User: The target is a ribbon-helix-helix antitoxin protein from a Clostridia toxin-antitoxin system: MRKKRRRKARGKAMKCSISTYYKILDAELYNYDDGYMQLNVDIDTKNIDLEEYVSMQKKSIADMCNVPEENVIPISRLEYETYTDE

The starting binder is a nanobody: EVQLVESGGGLVQPGGSLRLSCAASGFTFSSYNMAWYRQAPGKGRELVAGISRVGFTAYADSVKGRFTISRDNAKNTLYLQMNSLRPEDTAVYYCAAYRREGTNVSDTIYYWGQGTLVTVSS

Folding the sequences together gives this model.
Amino acid sequence: MRKKRRRKARGKAMKCSISTYYKILDAELYNYDDGYMQLNVDIDTKNIDLEEYVSMQKKSIADMCNVPEENVIPISRLEYETYTDE
Amino acid sequence: EVQLVESGGGLVQPGGSLRLSCAASGFTFSSYNMAWYRQAPGKGRELVAGISRVGFTAYADSVKGRFTISRDNAKNTLYLQMNSLRPEDTAVYYCAAYRREGTNVSDTIYYWGQGTLVTVSS
């Protein structure tokens, strides 16, 4: 008779990539026309608040592009792909 | 004193490559957004590429896919790798460092280098 086997420990860190997309209004980089930006981040799945992440990225993009924060608008992947060349 | 010193400009044939460097001193490099601007003869200065203090990048459409901006905070150095160069890329290239000191766009402080000339000609 075989003894009952213990299963190995479970729990495995998962690495995920998240993409977020932004429309930027009136930035010099885009000749004061609409611009589009994609940001990617690699994360462990336990430690992300997406709402907070997007809020922080809006501030960072606004700072970099030298525009008001309200000029950085989170958008869908579909909208991003519609207005970019690939 | 804040100093930004560009190097790496020169004469190159169309289709060629150059790598620009900007050595920075006199400020906390990692706390600043960095950018490359260029000014062609008879034209206004235009923003080419930017890299935020946290490392994300953005490019003008005219250079996207050909130019790569990067920074090395340990060396206080900003880079621009320029590939597939075209005659219209001919310009003086300027390094800029900037940071918003308040909540308004008008509160942004810019520091500028002296520029390095890039000539793309057959």

Where do they meet?

Reply: Around the target's helical Met64, which the binder's Ser52, Phe56 and Tyr98 contact. Binder Asn33 and Arg53 engage the neighboring Asp63, CDR3 meets the target loop from Asn66 to Pro68, and the framework covers target Glu28 and Leu29. Numbering is sequential, not an antibody scheme. The structures and all gains, losses and ties are computed, not measured.

User: True or false: phenylalanine in place of the binder's Ser52, in CDR2, weakens binding.

Reply: True, predicted binding is far weaker. Serine sits against target Met64, whereas the variant has no reliable bound structure. The ring is probably too large for that space.

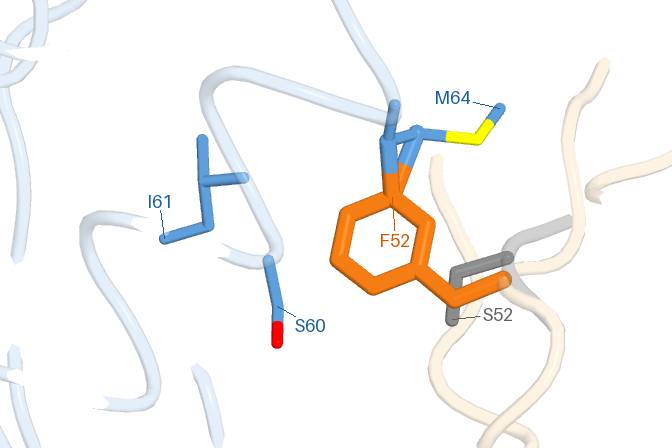
Phenylalanine in place of Ser52 near target Ser60, Ile61 and Met64, with the old side chain gray, the new one orange and target residues blue. Each close-up shows one of several predicted models, with close polar atoms joined by dashes; only those that persist from model to model count as bonds in the text.

User: Would aspartate in place of Arg100, in CDR3, be preferred over the working design?

Reply: No, the working design is predicted to bind far better. Arginine hydrogen-bonds to the backbone of target Val67. The variant's placement is uncertain, but a short, negative side chain presumably cannot supply that bond.

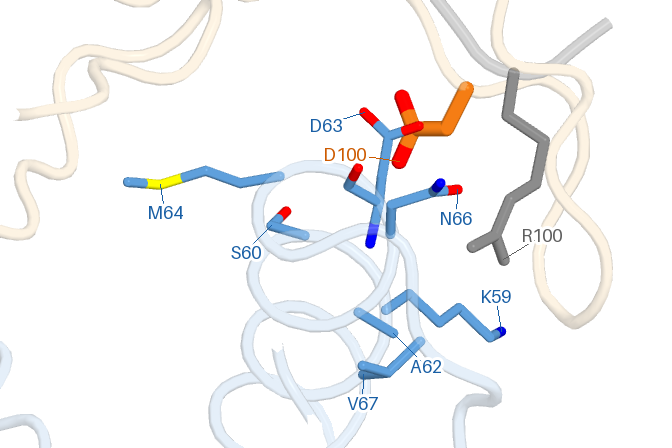
Aspartate in place of Arg100, overlaid on the earlier pose, with target Asp63, Asn66 and Val67 among those shown.

User: Should I expect isoleucine in place of Arg100 to leave binding intact, or change it?

Reply: Expect a large change for the worse. No dependable pose emerges. Isoleucine avoids the negative charge, but its hydrocarbon side chain cannot hydrogen-bond to target Val67, which may explain the loss.

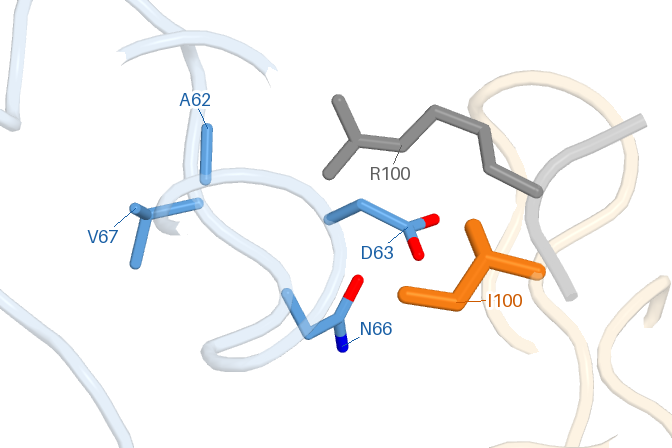
Isoleucine in place of Arg100, with target Ala62, Asp63, Asn66 and Val67.

User: What is the expected outcome of tryptophan in place of Thr108, in CDR3?

Reply: Probably much weaker binding. Threonine rests against target Asn66 and hydrogen-bonds to it. The variant cannot be placed reliably, perhaps because a bulky ring cannot reproduce that close polar fit.

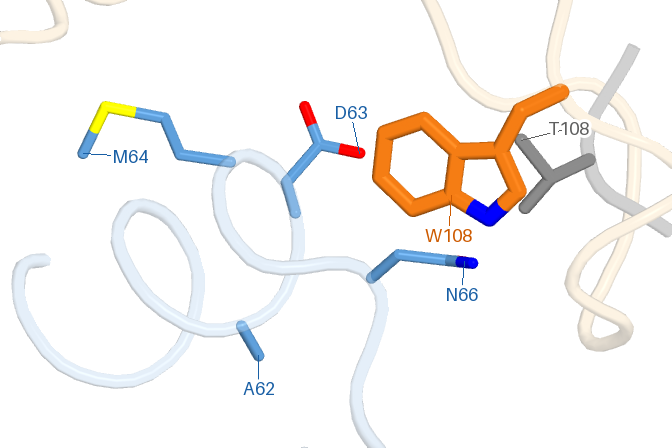
Tryptophan in place of Thr108, with target Ala62, Asp63, Met64 and Asn66.

User: True or false: valine in place of Ala58, in CDR2, weakens binding.

Reply: True, it is predicted to be weaker. Alanine's methyl group lies against target Leu29. Valine's contacts are uncertain, though its branching may crowd that spot.

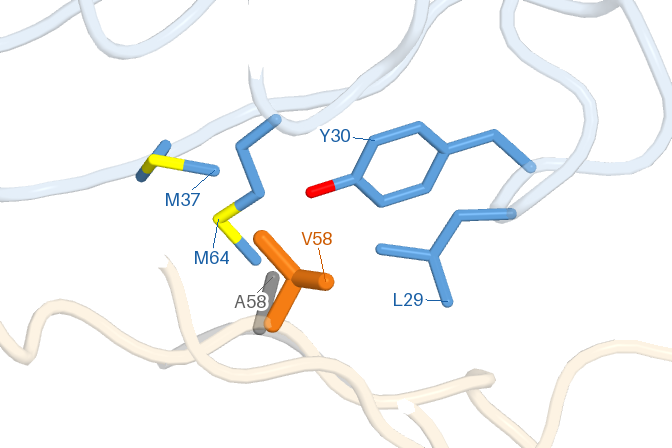
Valine in place of Ala58, overlaid on the earlier pose, with target Leu29, Tyr30, Met37 and Met64.

User: Would methionine in place of Asn33, in CDR1, be preferred?

Reply: No, the predictions strongly favor the working design. Asparagine hydrogen-bonds to target Asp63, and the variant finds no convincing pose. Nonpolar methionine is likely a poor partner for that carboxylate.

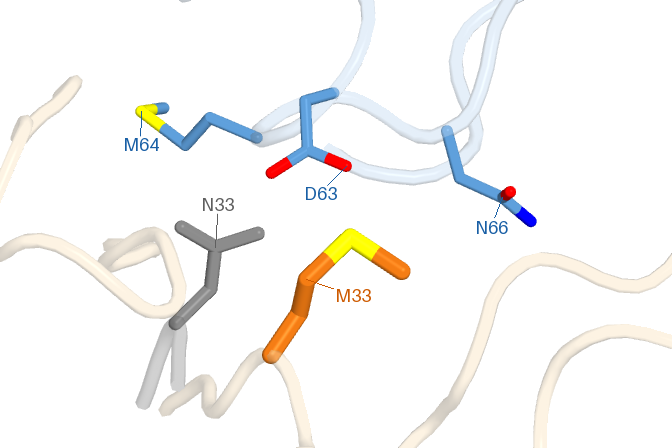
Methionine in place of Asn33, with target Asp63, Met64 and Asn66.

User: Should tyrosine in place of the binder's Arg100 leave binding intact, or change it?

Reply: Predicted binding changes greatly for the worse, with no trustworthy pose. Tyrosine can donate a hydrogen bond, so the link to target Val67 may also depend on arginine's flexible reach or positive charge, which all three replacements lack.

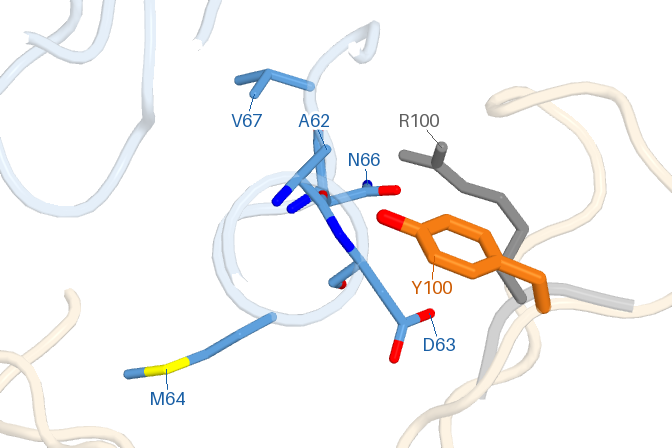
Tyrosine in place of Arg100, overlaid on the earlier pose, with target Ala62, Asp63, Met64, Asn66 and Val67.

User: What is the expected outcome of threonine in place of Ile51, in CDR2?

Reply: Probably improved binding, so Thr51 enters the working design. Both isoleucine and the smaller, more polar threonine only graze target Met64, and the contacts do not explain the gain.

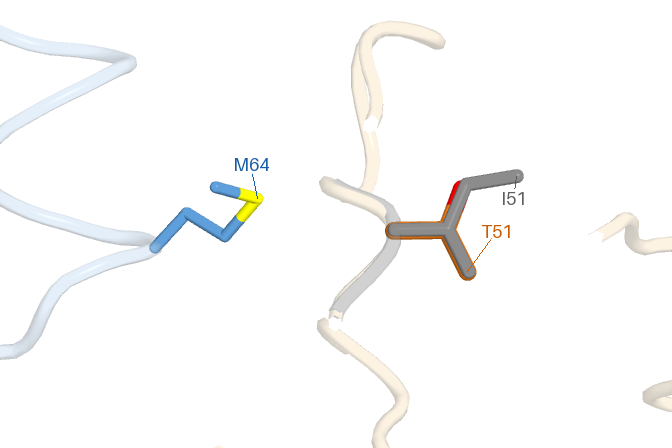
Threonine in place of Ile51, with target Met64.

User: True or false: phenylalanine in place of Tyr98, in CDR3, weakens binding.

Reply: True, computed binding falls sharply. Tyrosine presses against target Met64 and hydrogen-bonds to its backbone, while the variant's pose is uncertain. This mutation removes only the hydroxyl, suggesting that the hydrogen bond matters greatly.

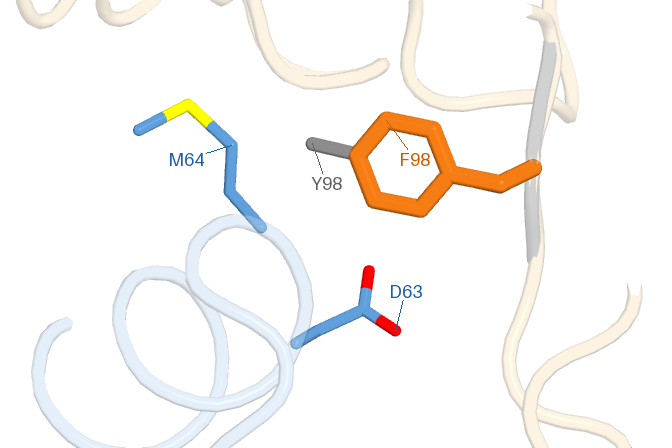
Phenylalanine in place of Tyr98, overlaid on the earlier pose, with target Asp63 and Met64.

User: Would alanine in place of Gly50, in CDR2, be preferred?

Reply: Yes, it is predicted to bind better. Glycine hardly reaches target Met64, while alanine nestles against it, probably filling a small gap. That seems to outweigh two lost packing contacts: binder Asn33 with target Met64, and binder Phe56 with target Met37. The working design now carries Ala50 and Thr51.

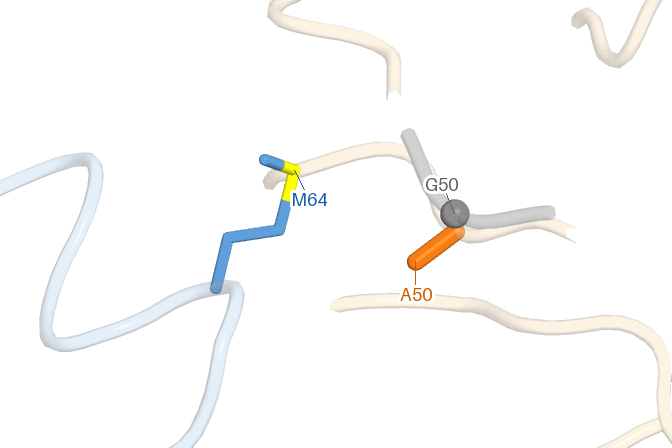
Alanine in place of Gly50, with target Met64.

User: Should I expect serine in place of Val105, in CDR3, to leave binding intact, or change it?

Reply: Expect it to stay about the same. Valine contacts target Asn66, Val67 and Pro68, while serine keeps only Asn66, so the other contacts seem to add little. The working design retains valine.

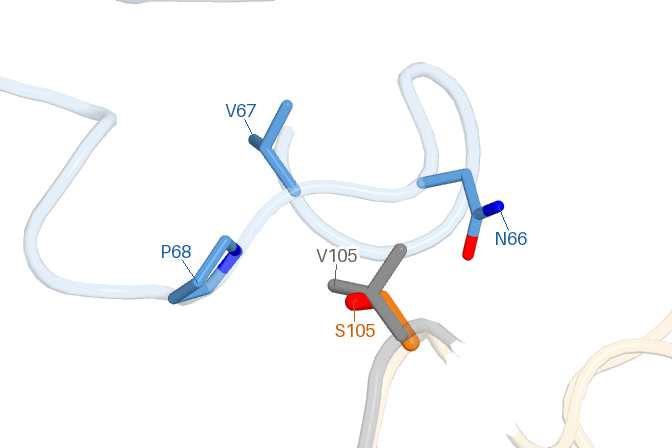
Serine in place of Val105, with target Asn66, Val67 and Pro68.

User: What is the expected outcome of isoleucine in place of Val105?

Reply: Probably unchanged binding. Isoleucine touches the same target loop residues as valine, and its extra carbon apparently brings no advantage. Valine stays after this step too.

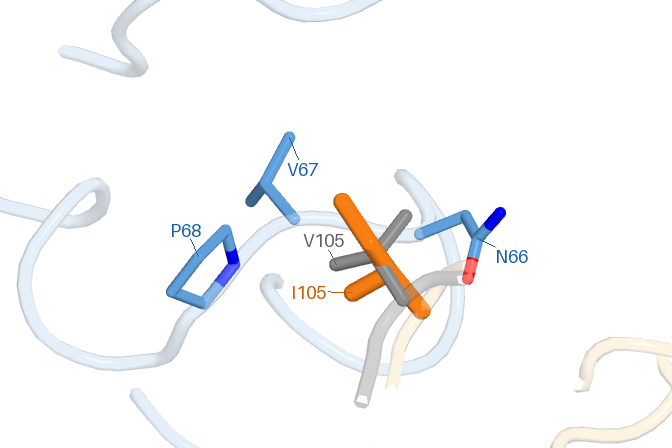
Isoleucine in place of Val105, with target Asn66, Val67 and Pro68.

User: True or false: valine in place of the binder's Ser52 weakens binding.

Reply: True, and the predicted drop is large. Serine fits against target Met64, but valine yields no credible pose. Although hydrophobic groups often suit methionine, this position may need serine's small size or its hydroxyl.

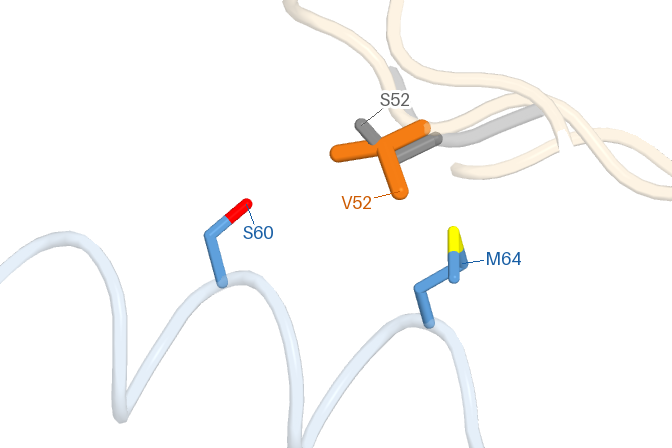
Valine in place of Ser52, with target Ser60 and Met64.

User: With Ala50 and Thr51 present, would phenylalanine in place of Ser52 be preferred?

Reply: No, the working design is again predicted to bind far better. Serine's contact with target Met64 gives way to an uncertain pose, suggesting that the neighboring mutations make no room for a ring.

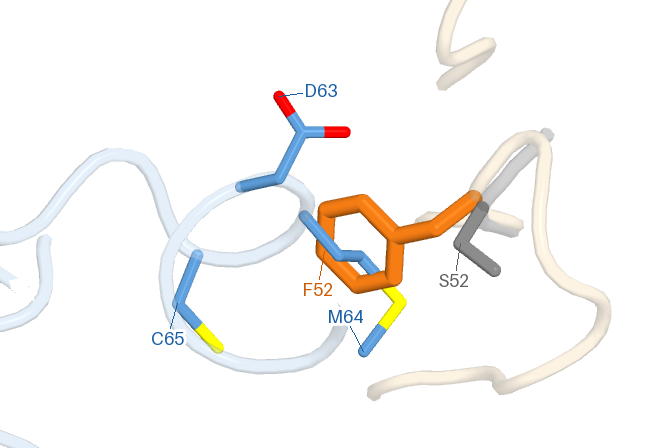
Phenylalanine in place of Ser52, overlaid on the earlier pose, with target Asp63, Met64 and Cys65.

User: Should tryptophan in place of the binder's Ala58 leave binding intact, or change it?

Reply: Modelled binding becomes far worse. In the working design, alanine now just brushes target Leu29, Tyr30, Met37 and Met64. Tryptophan lies against Leu29 and hydrogen-bonds to its backbone, but binder Tyr37 and Leu47 lose their packing against target Glu28. Its bulk may push the framework away.

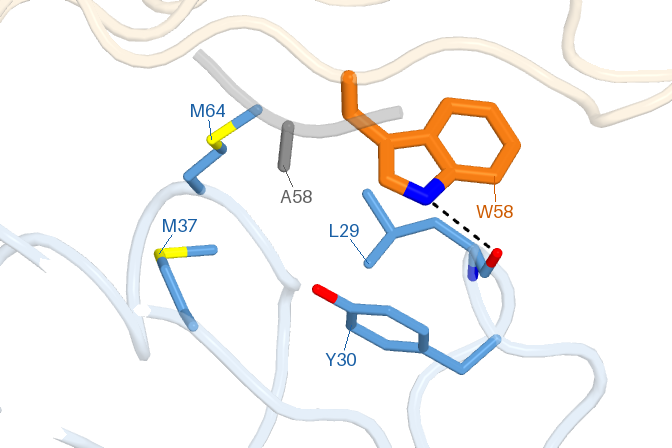
Tryptophan in place of Ala58, with target Leu29, Tyr30, Met37 and Met64.

User: What is the expected outcome of isoleucine in place of Ala58?

Reply: Probably greatly diminished binding. Isoleucine makes firmer contact with target Leu29, Met37 and Met64, and binder Arg100 gains a backbone hydrogen bond to target Asp63. However, binder Asn33 loses its bond to that aspartate's backbone, and the framework again loses its packing against target Glu28. All three larger residues fare worse than alanine, suggesting that bulk here unseats the wider interface.

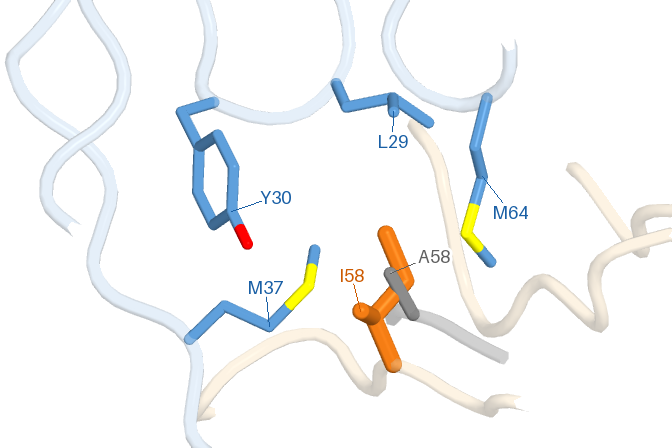
Isoleucine in place of Ala58, with target Leu29, Tyr30, Met37 and Met64.

User: True or false: isoleucine in place of Phe56, in CDR2, weakens binding.

Reply: False, predicted binding is stronger, and Ile56 joins the working design. Phenylalanine contacts target Leu39, Gln57, Ser60, Ile61 and Met64, while isoleucine keeps Leu39, Ser60 and Met64. The smaller hydrophobic side chain may fit more comfortably between strand and helix, though the contacts alone do not explain the gain.

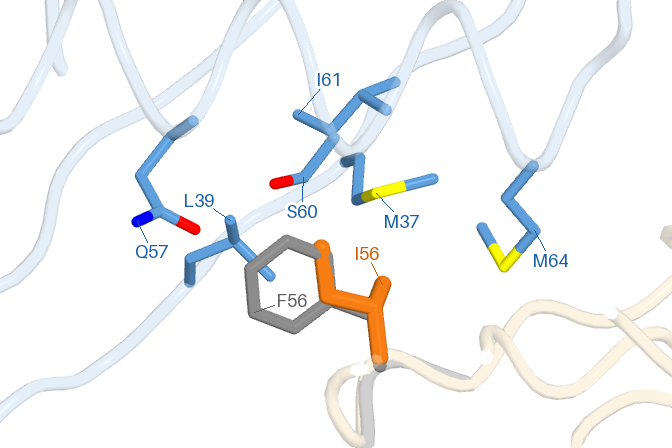
Isoleucine in place of Phe56, with target Met37, Leu39, Gln57, Ser60, Ile61 and Met64.

User: Which variant ranks highest overall?

Reply: The one with Ala50, Thr51 and Ile56. It is predicted to bind far better than the start, and its interface is modelled with confidence.

Its sequence is: EVQLVESGGGLVQPGGSLRLSCAASGFTFSSYNMAWYRQAPGKGRELVAATSRVGITAYADSVKGRFTISRDNAKNTLYLQMNSLRPEDTAVYYCAAYRREGTNVSDTIYYWGQGTLVTVSS

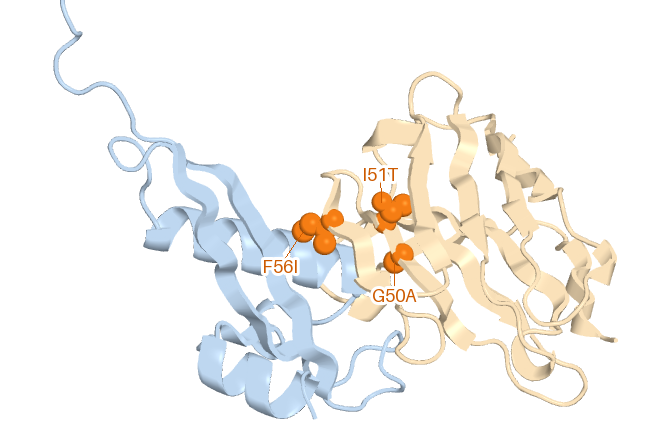
The whole final complex, with the target pale blue, the binder pale orange, and the side chains of Ala50, Thr51 and Ile56 as orange spheres.

User: What does this target want from a binder?

Reply: The predictions favor compact side chains around target Met64: alanine at binder position 50, serine at 52 and isoleucine at 56. They also favor threonine at 51, for unclear reasons.

Around that center, they favor keeping the hydrogen bonds from binder Tyr98 and Arg100 to the backbones of target Met64 and Val67, and from binder Asn33 and Thr108 to target Asp63 and Asn66. Binder Arg53 forms a salt bridge with target Asp63, and framework Tyr37 and Leu47 rest against target Glu28, although no step tests those three directly. Binder position 105 is more forgiving, accepting serine, valine or isoleucine.

The predictions disfavor replacing the tested hydrogen-bonding side chains or enlarging binder positions 52 and 58. At 58, even residues that add local contacts cost others elsewhere and lower predicted binding.